Engineer: What is the starting design, and how does it sit on its target?

Analyst: The target is an HPt domain-containing protein from Cyclobacteriaceae: MEKNYTNIDFTKIEEMVEDDVDFRNQLLDAIEIAVEELETTYLKGIENKDSNSIKLARHKIKPTLGLFGLHRLSNILSEGKKIMEEGNFNSCLEGHMEDFKKATNAVLKDVREYRE

The starting design is a 74-residue minibinder: MSKKKKRENETPEEKKERKEVSKSLIKVLRELIKGKSPEEVYELAQLLGELAEALDNDPNAVEAAKELLKYLKN

Computed backbone of the complex, before any changes:
Amino acid sequence: MEKNYTNIDFTKIEEMVEDDVDFRNQLLDAIEIAVEELETTYLKGIENKDSNSIKLARHKIKPTLGLFGLHRLSNILSEGKKIMEEGNFNSCLEGHMEDFKKATNAVLKDVREYRE
Amino acid sequence: MSKKKKRENETPEEKKERKEVSKSLIKVLRELIKGKSPEEVYELAQLLGELAEALDNDPNAVEAAKELLKYLKN
Repeated sequence: MEKNYTNIDFTKIEEMVEDDVDFRNQLLDAIEIAVEELETTYLKGIENKDSNSIKLARHKIKPTLGLFGLHRLSNILSEGKKIMEEGNFNSCLEGHMEDFKKATNAVLKDVREYRE
Repeated sequence: MSKKKKRENETPEEKKERKEVSKSLIKVLRELIKGKSPEEVYELAQLLGELAEALDNDPNAVEAAKELLKYLKN
């Protein structure tokens, strides 16, 4: 069976952890914490129209996005930044928020499946 | 000349050294996170991610990371 995960680059994780299952599980736990925190803080920031909270949320997750190859989520956050900088607080932002929720949920689902 | 300091002008030997430093940093991370909570592991992984990005983008970061590794081994 081909394991072609697009939400997390598990090849990067496997290279880091080799055969150390405890290390792998600790990194997977960290990814879950990071994504769950991002989902809460980013969406709350948008709901409250709090640009500082939104920027902080993007900044905090950025090293994790790069280290573990969360490319879909990274691209969606970049798209959201452009939408908000252009002042498009309409159906474009609503669609962005839906895409963001799908991307965070996809990461968490991939982690759960990979762990099993 | 200054353009030749960018990552795309990296020699195979420089690339090998950068990868060896990256592996050393990961080994240190593995030891540092033993017994840590998921939140603490996330914080340490964020630091590693910042260092990895620096290693990819700054040719001087390899020497800085080697200095850091010396302190961590003591």

Binder helix 2 gathers I26, L29, R30 and I33 around target F23, and R30 forms a salt bridge with target D20. On helix 3, Y42 rests against target A30, A34 and K60, Q46 hydrogen-bonds to the backbone of that lysine, and L48 meets target L67. All structures and binding changes here are computed predictions, not measurements.

Engineer: What happens with R30->L and G49->Q in the binder?

Analyst: Predicted binding is reduced. The binder adopts a different pose, with L30 against target Q26, L27 and A30, and Q49 against target P63. Leucine cannot keep the salt bridge to target D20, which may contribute, though either mutation could drive the shift.

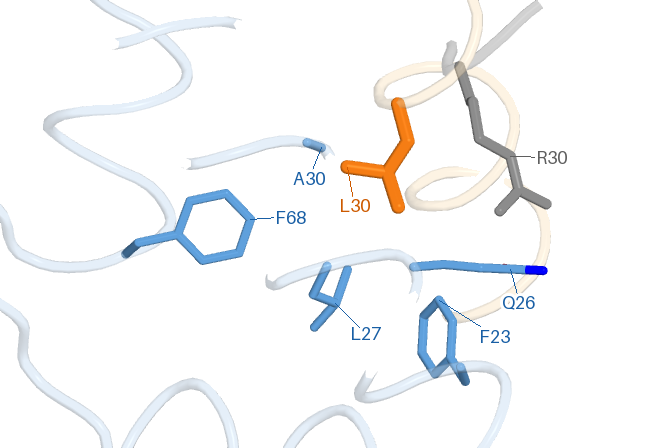
R30->L near target F23, Q26, L27 and A30, with the old binder overlaid on the new pose, the old side chain gray, the new one orange and target residues blue. These views use one predicted model apiece and draw its polar contacts as dashes; the text follows the consensus of the predictions, so the two can differ.

Engineer: How about K34->Y with E39->S?

Analyst: The pair is predicted to be harmful. Loop residue K34 only grazes target Q26, and tyrosine finds no lasting partner. Position 39 brushes target I33 either way. These marginal contacts don't explain the loss.

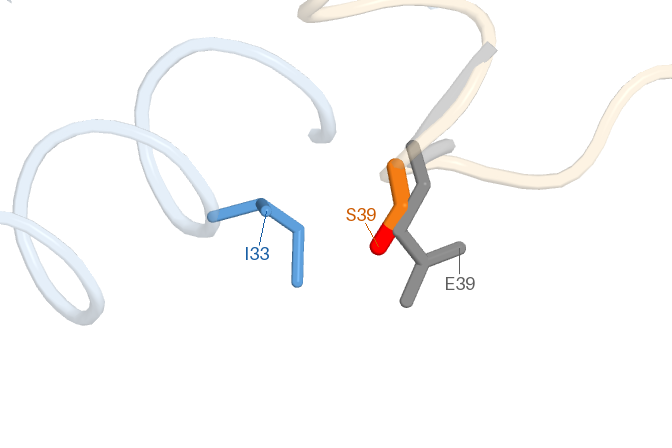
E39->S beside target I33.

Engineer: And I33->M with A45->R?

Analyst: This is predicted to be severely damaging, leaving no reliable pose. In the baseline, binder I33 lies against target F23 and Q26, and A45 against target F68. A long, charged arginine may fit poorly where alanine meets an aromatic ring, but methionine could share the blame.

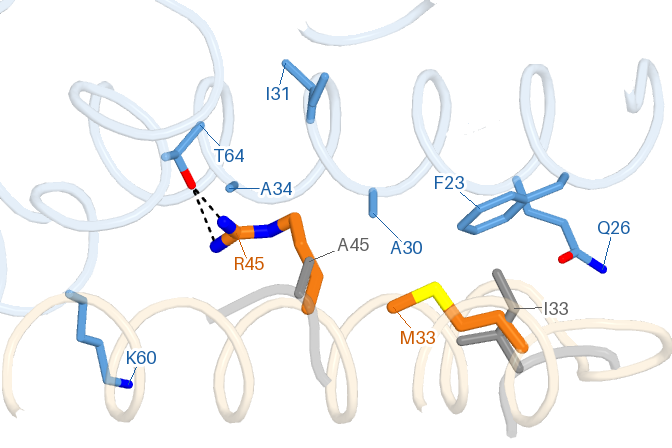
A45->R and I33->M among target F23, Q26, A30 and T64.

Engineer: What does I26->L do alongside Y42->Q?

Analyst: Predicted binding is sharply reduced, and the binder's placement becomes uncertain. I26 normally contacts target M16 and F23, and leucine branches differently. Glutamine lacks the broad ring that Y42 lays across target A30 and A34. Either change might loosen the fit.

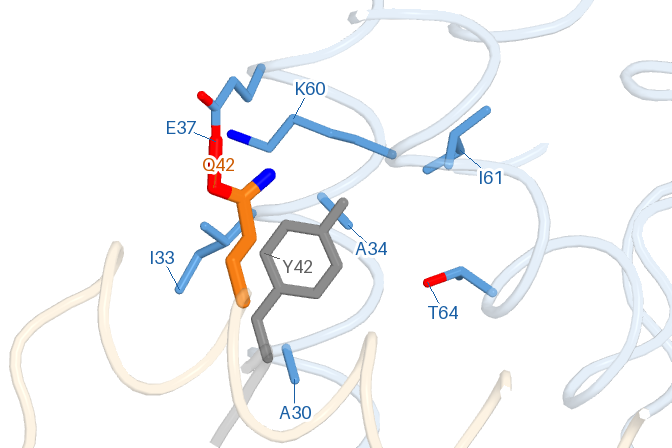
Y42->Q near target A30, A34, E37 and K60.

Engineer: Suppose the mutant has L29->E and L48->F?

Analyst: That is predicted to be very harmful, with no dependable docking. The original leucines touch target F23 and L67, respectively. Glutamate brings charge to a nonpolar contact and phenylalanine adds bulk, both plausible costs.

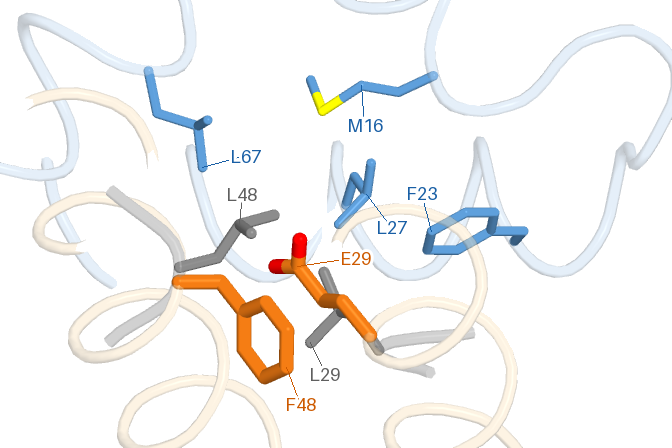
L29->E and L48->F overlaid on the baseline pose, near target M16, F23 and L67.

Engineer: What about Q46->E with G49->T?

Analyst: The mutant is predicted to be highly damaging, and no convincing complex emerges. Glutamine can donate a hydrogen bond to the backbone of target K60, which charged glutamate cannot. Threonine also adds a branched side chain where G49 skims target P63 and L67.

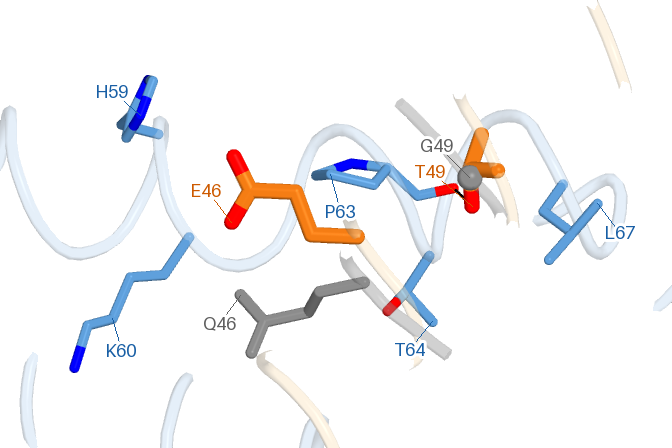
Q46->E and G49->T near target K60, P63, T64 and L67.

Engineer: And Q46->E with G49->A?

Analyst: Again, predicted binding is greatly reduced, without a trustworthy pose. The smaller alanine brings no rescue, casting suspicion on the shared glutamate. Still, both mutants replace the binder's glycine, so crowding there remains possible.

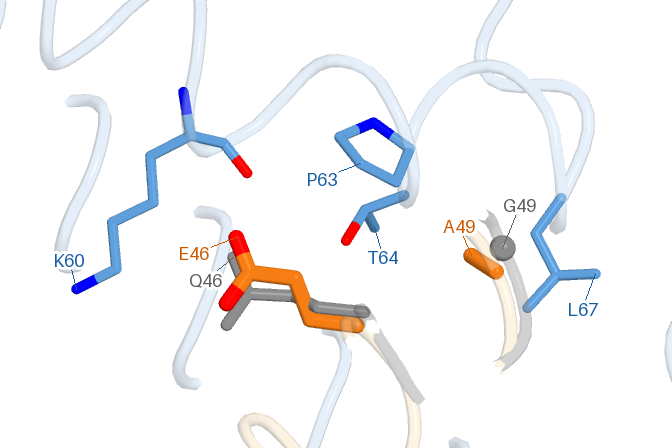
Q46->E and G49->A beside target K60, P63, T64 and L67.

Engineer: How does I26->L fare with Q46->D?

Analyst: It is predicted to be strongly damaging, and the pose is unresolved. Aspartate is shorter than glutamine and likewise cannot donate to the target K60 backbone. Leucine may also disturb the contact with target M16 and F23.

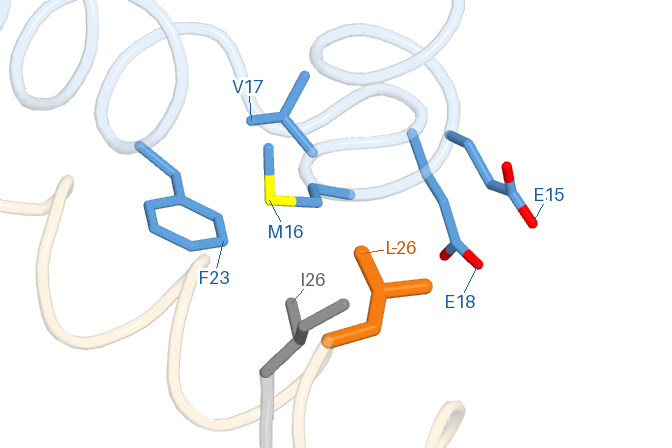
I26->L overlaid on the baseline pose, near target M16, V17 and F23.

Engineer: What comes of L29->I and V41->F?

Analyst: Predicted binding is heavily reduced, with no credible placement. V41 sits against target Q26 and A30, where a large ring may lack room. Isoleucine also reshapes the side chain facing target F23. Keeping both positions hydrophobic appears insufficient.

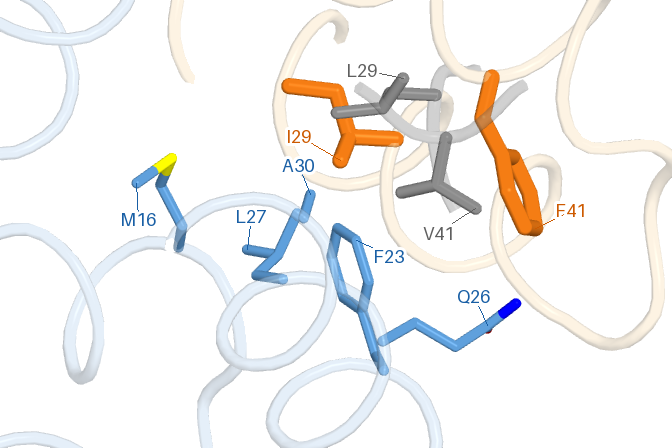
V41->F and L29->I overlaid on the baseline pose, near target F23, Q26 and A30.

Engineer: What if I26->L comes with E50->K?

Analyst: The combination is predicted to be harmful. L26 keeps target M16 but loses F23, while position 50 still touches target P63. Binder R30 gains packing against target D20, but Y42 leaves target A30 and Q46 loses its backbone hydrogen bond. Leucine at 26 can evidently allow a pose, though perhaps a looser one.

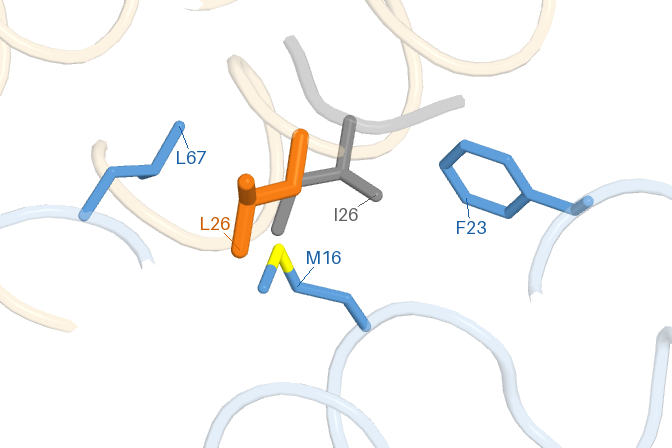
I26->L near target M16, F23 and L67.

Engineer: And L29->A with Q46->Y?

Analyst: Predicted binding is reduced. Alanine falls short of target F23, and binder P38 loses target D29. Y46 lies against target K60 and P63 but lacks glutamine's backbone hydrogen bond. The extra ring contact seemingly cannot offset these losses.

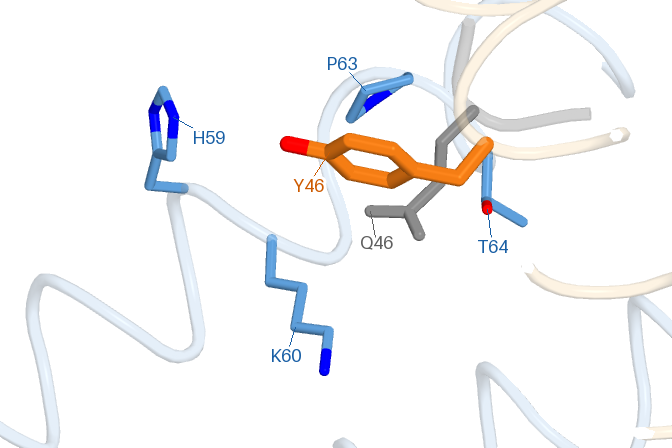
Q46->Y beside target H59, K60, P63 and T64.

Engineer: What about I26->V with I33->V?

Analyst: This is predicted to be advantageous, and the mutant becomes the baseline. Each valine keeps isoleucine's branching near the backbone with one carbon fewer. V26 retains target M16 and F23, while V33 retains target F23 and its own backbone hydrogen bond to target Q26.

Elsewhere, binder Y42 gains target I33 and a hydrogen bond to E37, and R30 packs against target D20. Binder P38 and V41 let go of target D29 and A30, respectively. The trimming may let the helices settle better, though neither valine can be credited separately.

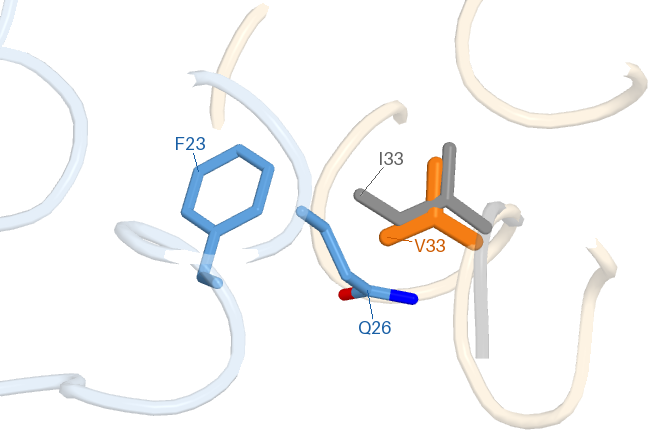
I33->V against target F23 and Q26.

Engineer: On that baseline, what do A52->F and E53->I do?

Analyst: Predicted binding is improved, so both join the valines in the baseline. F52 reaches target L67, where alanine has no stable contact. I53 gives up glutamate's salt bridge with target K62 but lies against both K62 and P63. Binder Q46 adds target P63 and a hydrogen bond to T64, while Y42 releases target K60. Broader nonpolar coverage plausibly outweighs the lost charge pair.

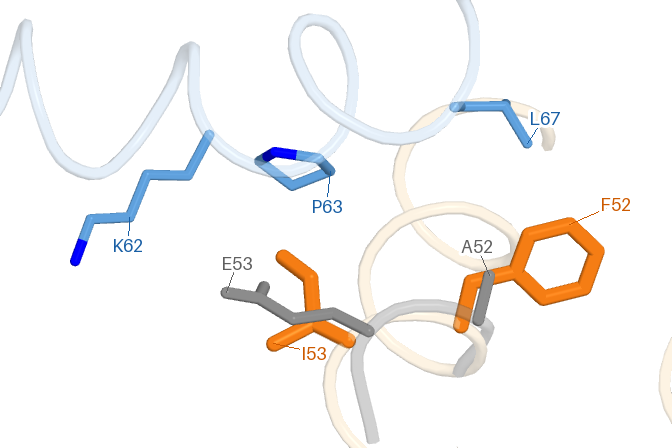
E53->I and A52->F beside target K62, P63 and L67.

Engineer: How about V33->F with Y42->K?

Analyst: That is predicted to be damaging. K42 keeps tyrosine's packing partners and turns the hydrogen bond with target E37 into a salt bridge. F33 keeps target F23 and the backbone bond, but packs against target L27 instead of Q26. Binder R30 trades packing on target D20 for a hydrogen bond to the target M16 backbone, while L29 loses target F23 and Q46 loses target P63. The bulkier ring may displace its neighbours, though lysine could also cost something.

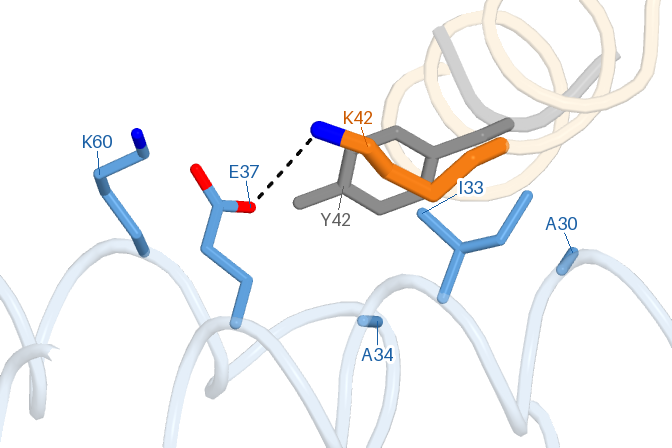
Y42->K near target A30, I33, A34 and E37.

Engineer: And K3->L with E50->M?

Analyst: These are predicted to be tolerated, with essentially no change, so the baseline stays. Position 3, on helix 1, has no persistent target contact either way. Methionine meets target P63 as glutamate does, suggesting this contact needs no charge.

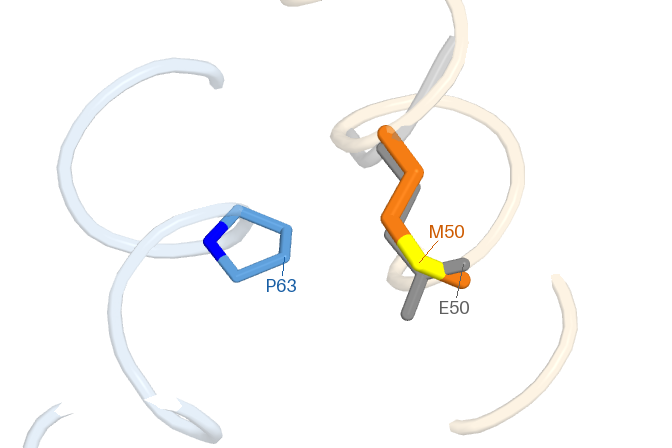
E50->M next to target P63.

Engineer: What happens with F52->T and I53->V?

Analyst: Predicted binding is reduced. T52 only brushes target L67, and V53 loses target K62 and P63. Binder Y42 regains target K60, but Q46 loses target P63 and T64. This patch appears to need longer reach.

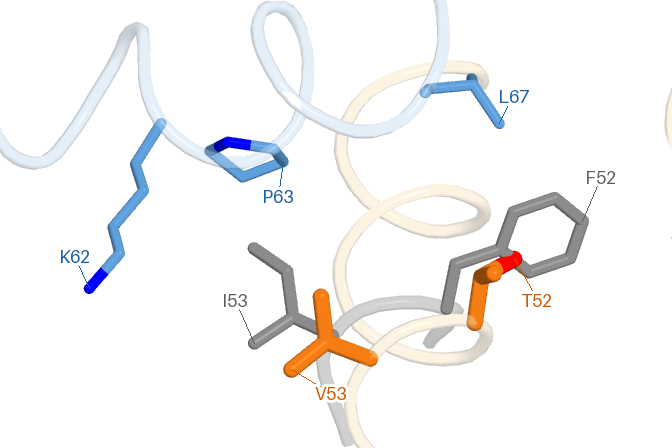
I53->V and F52->T near target K62, P63 and L67.

Engineer: Which design is best overall?

Analyst: The one carrying I26->V, I33->V, A52->F and E53->I. Its predicted binding is greatly improved over the start, and its modelled interface is confident: MSKKKKRENETPEEKKERKEVSKSLVKVLRELVKGKSPEEVYELAQLLGELFIALDNDPNAVEAAKELLKYLKN

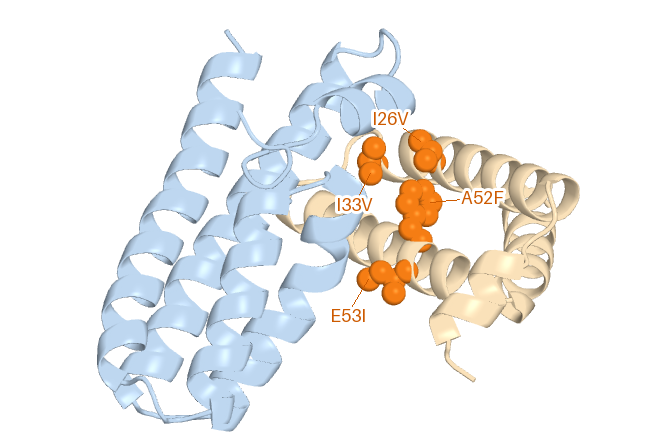
The whole final complex, with the target pale blue, the binder pale orange and side chains that differ from the start as orange spheres.

Engineer: What does this target want from a binder?

Analyst: Around target M16, F23 and Q26, the predictions favor compact valines at binder 26 and 33, supported by L29, R30 and V41. On helix 3, they favor Y42 covering target A30, I33 and A34 while bonding to E37, and Q46 bonding to target T64 and the K60 backbone. Target K62, P63 and L67 suit substantial hydrophobic side chains, supplied by L48, F52 and I53.

They disfavor acidic residues at binder 29 or 46, added bulk at 33, 41, 45, 48 or 49, and trimming 52 and 53. Because every mutation comes paired with another, these preferences for individual positions remain inferences.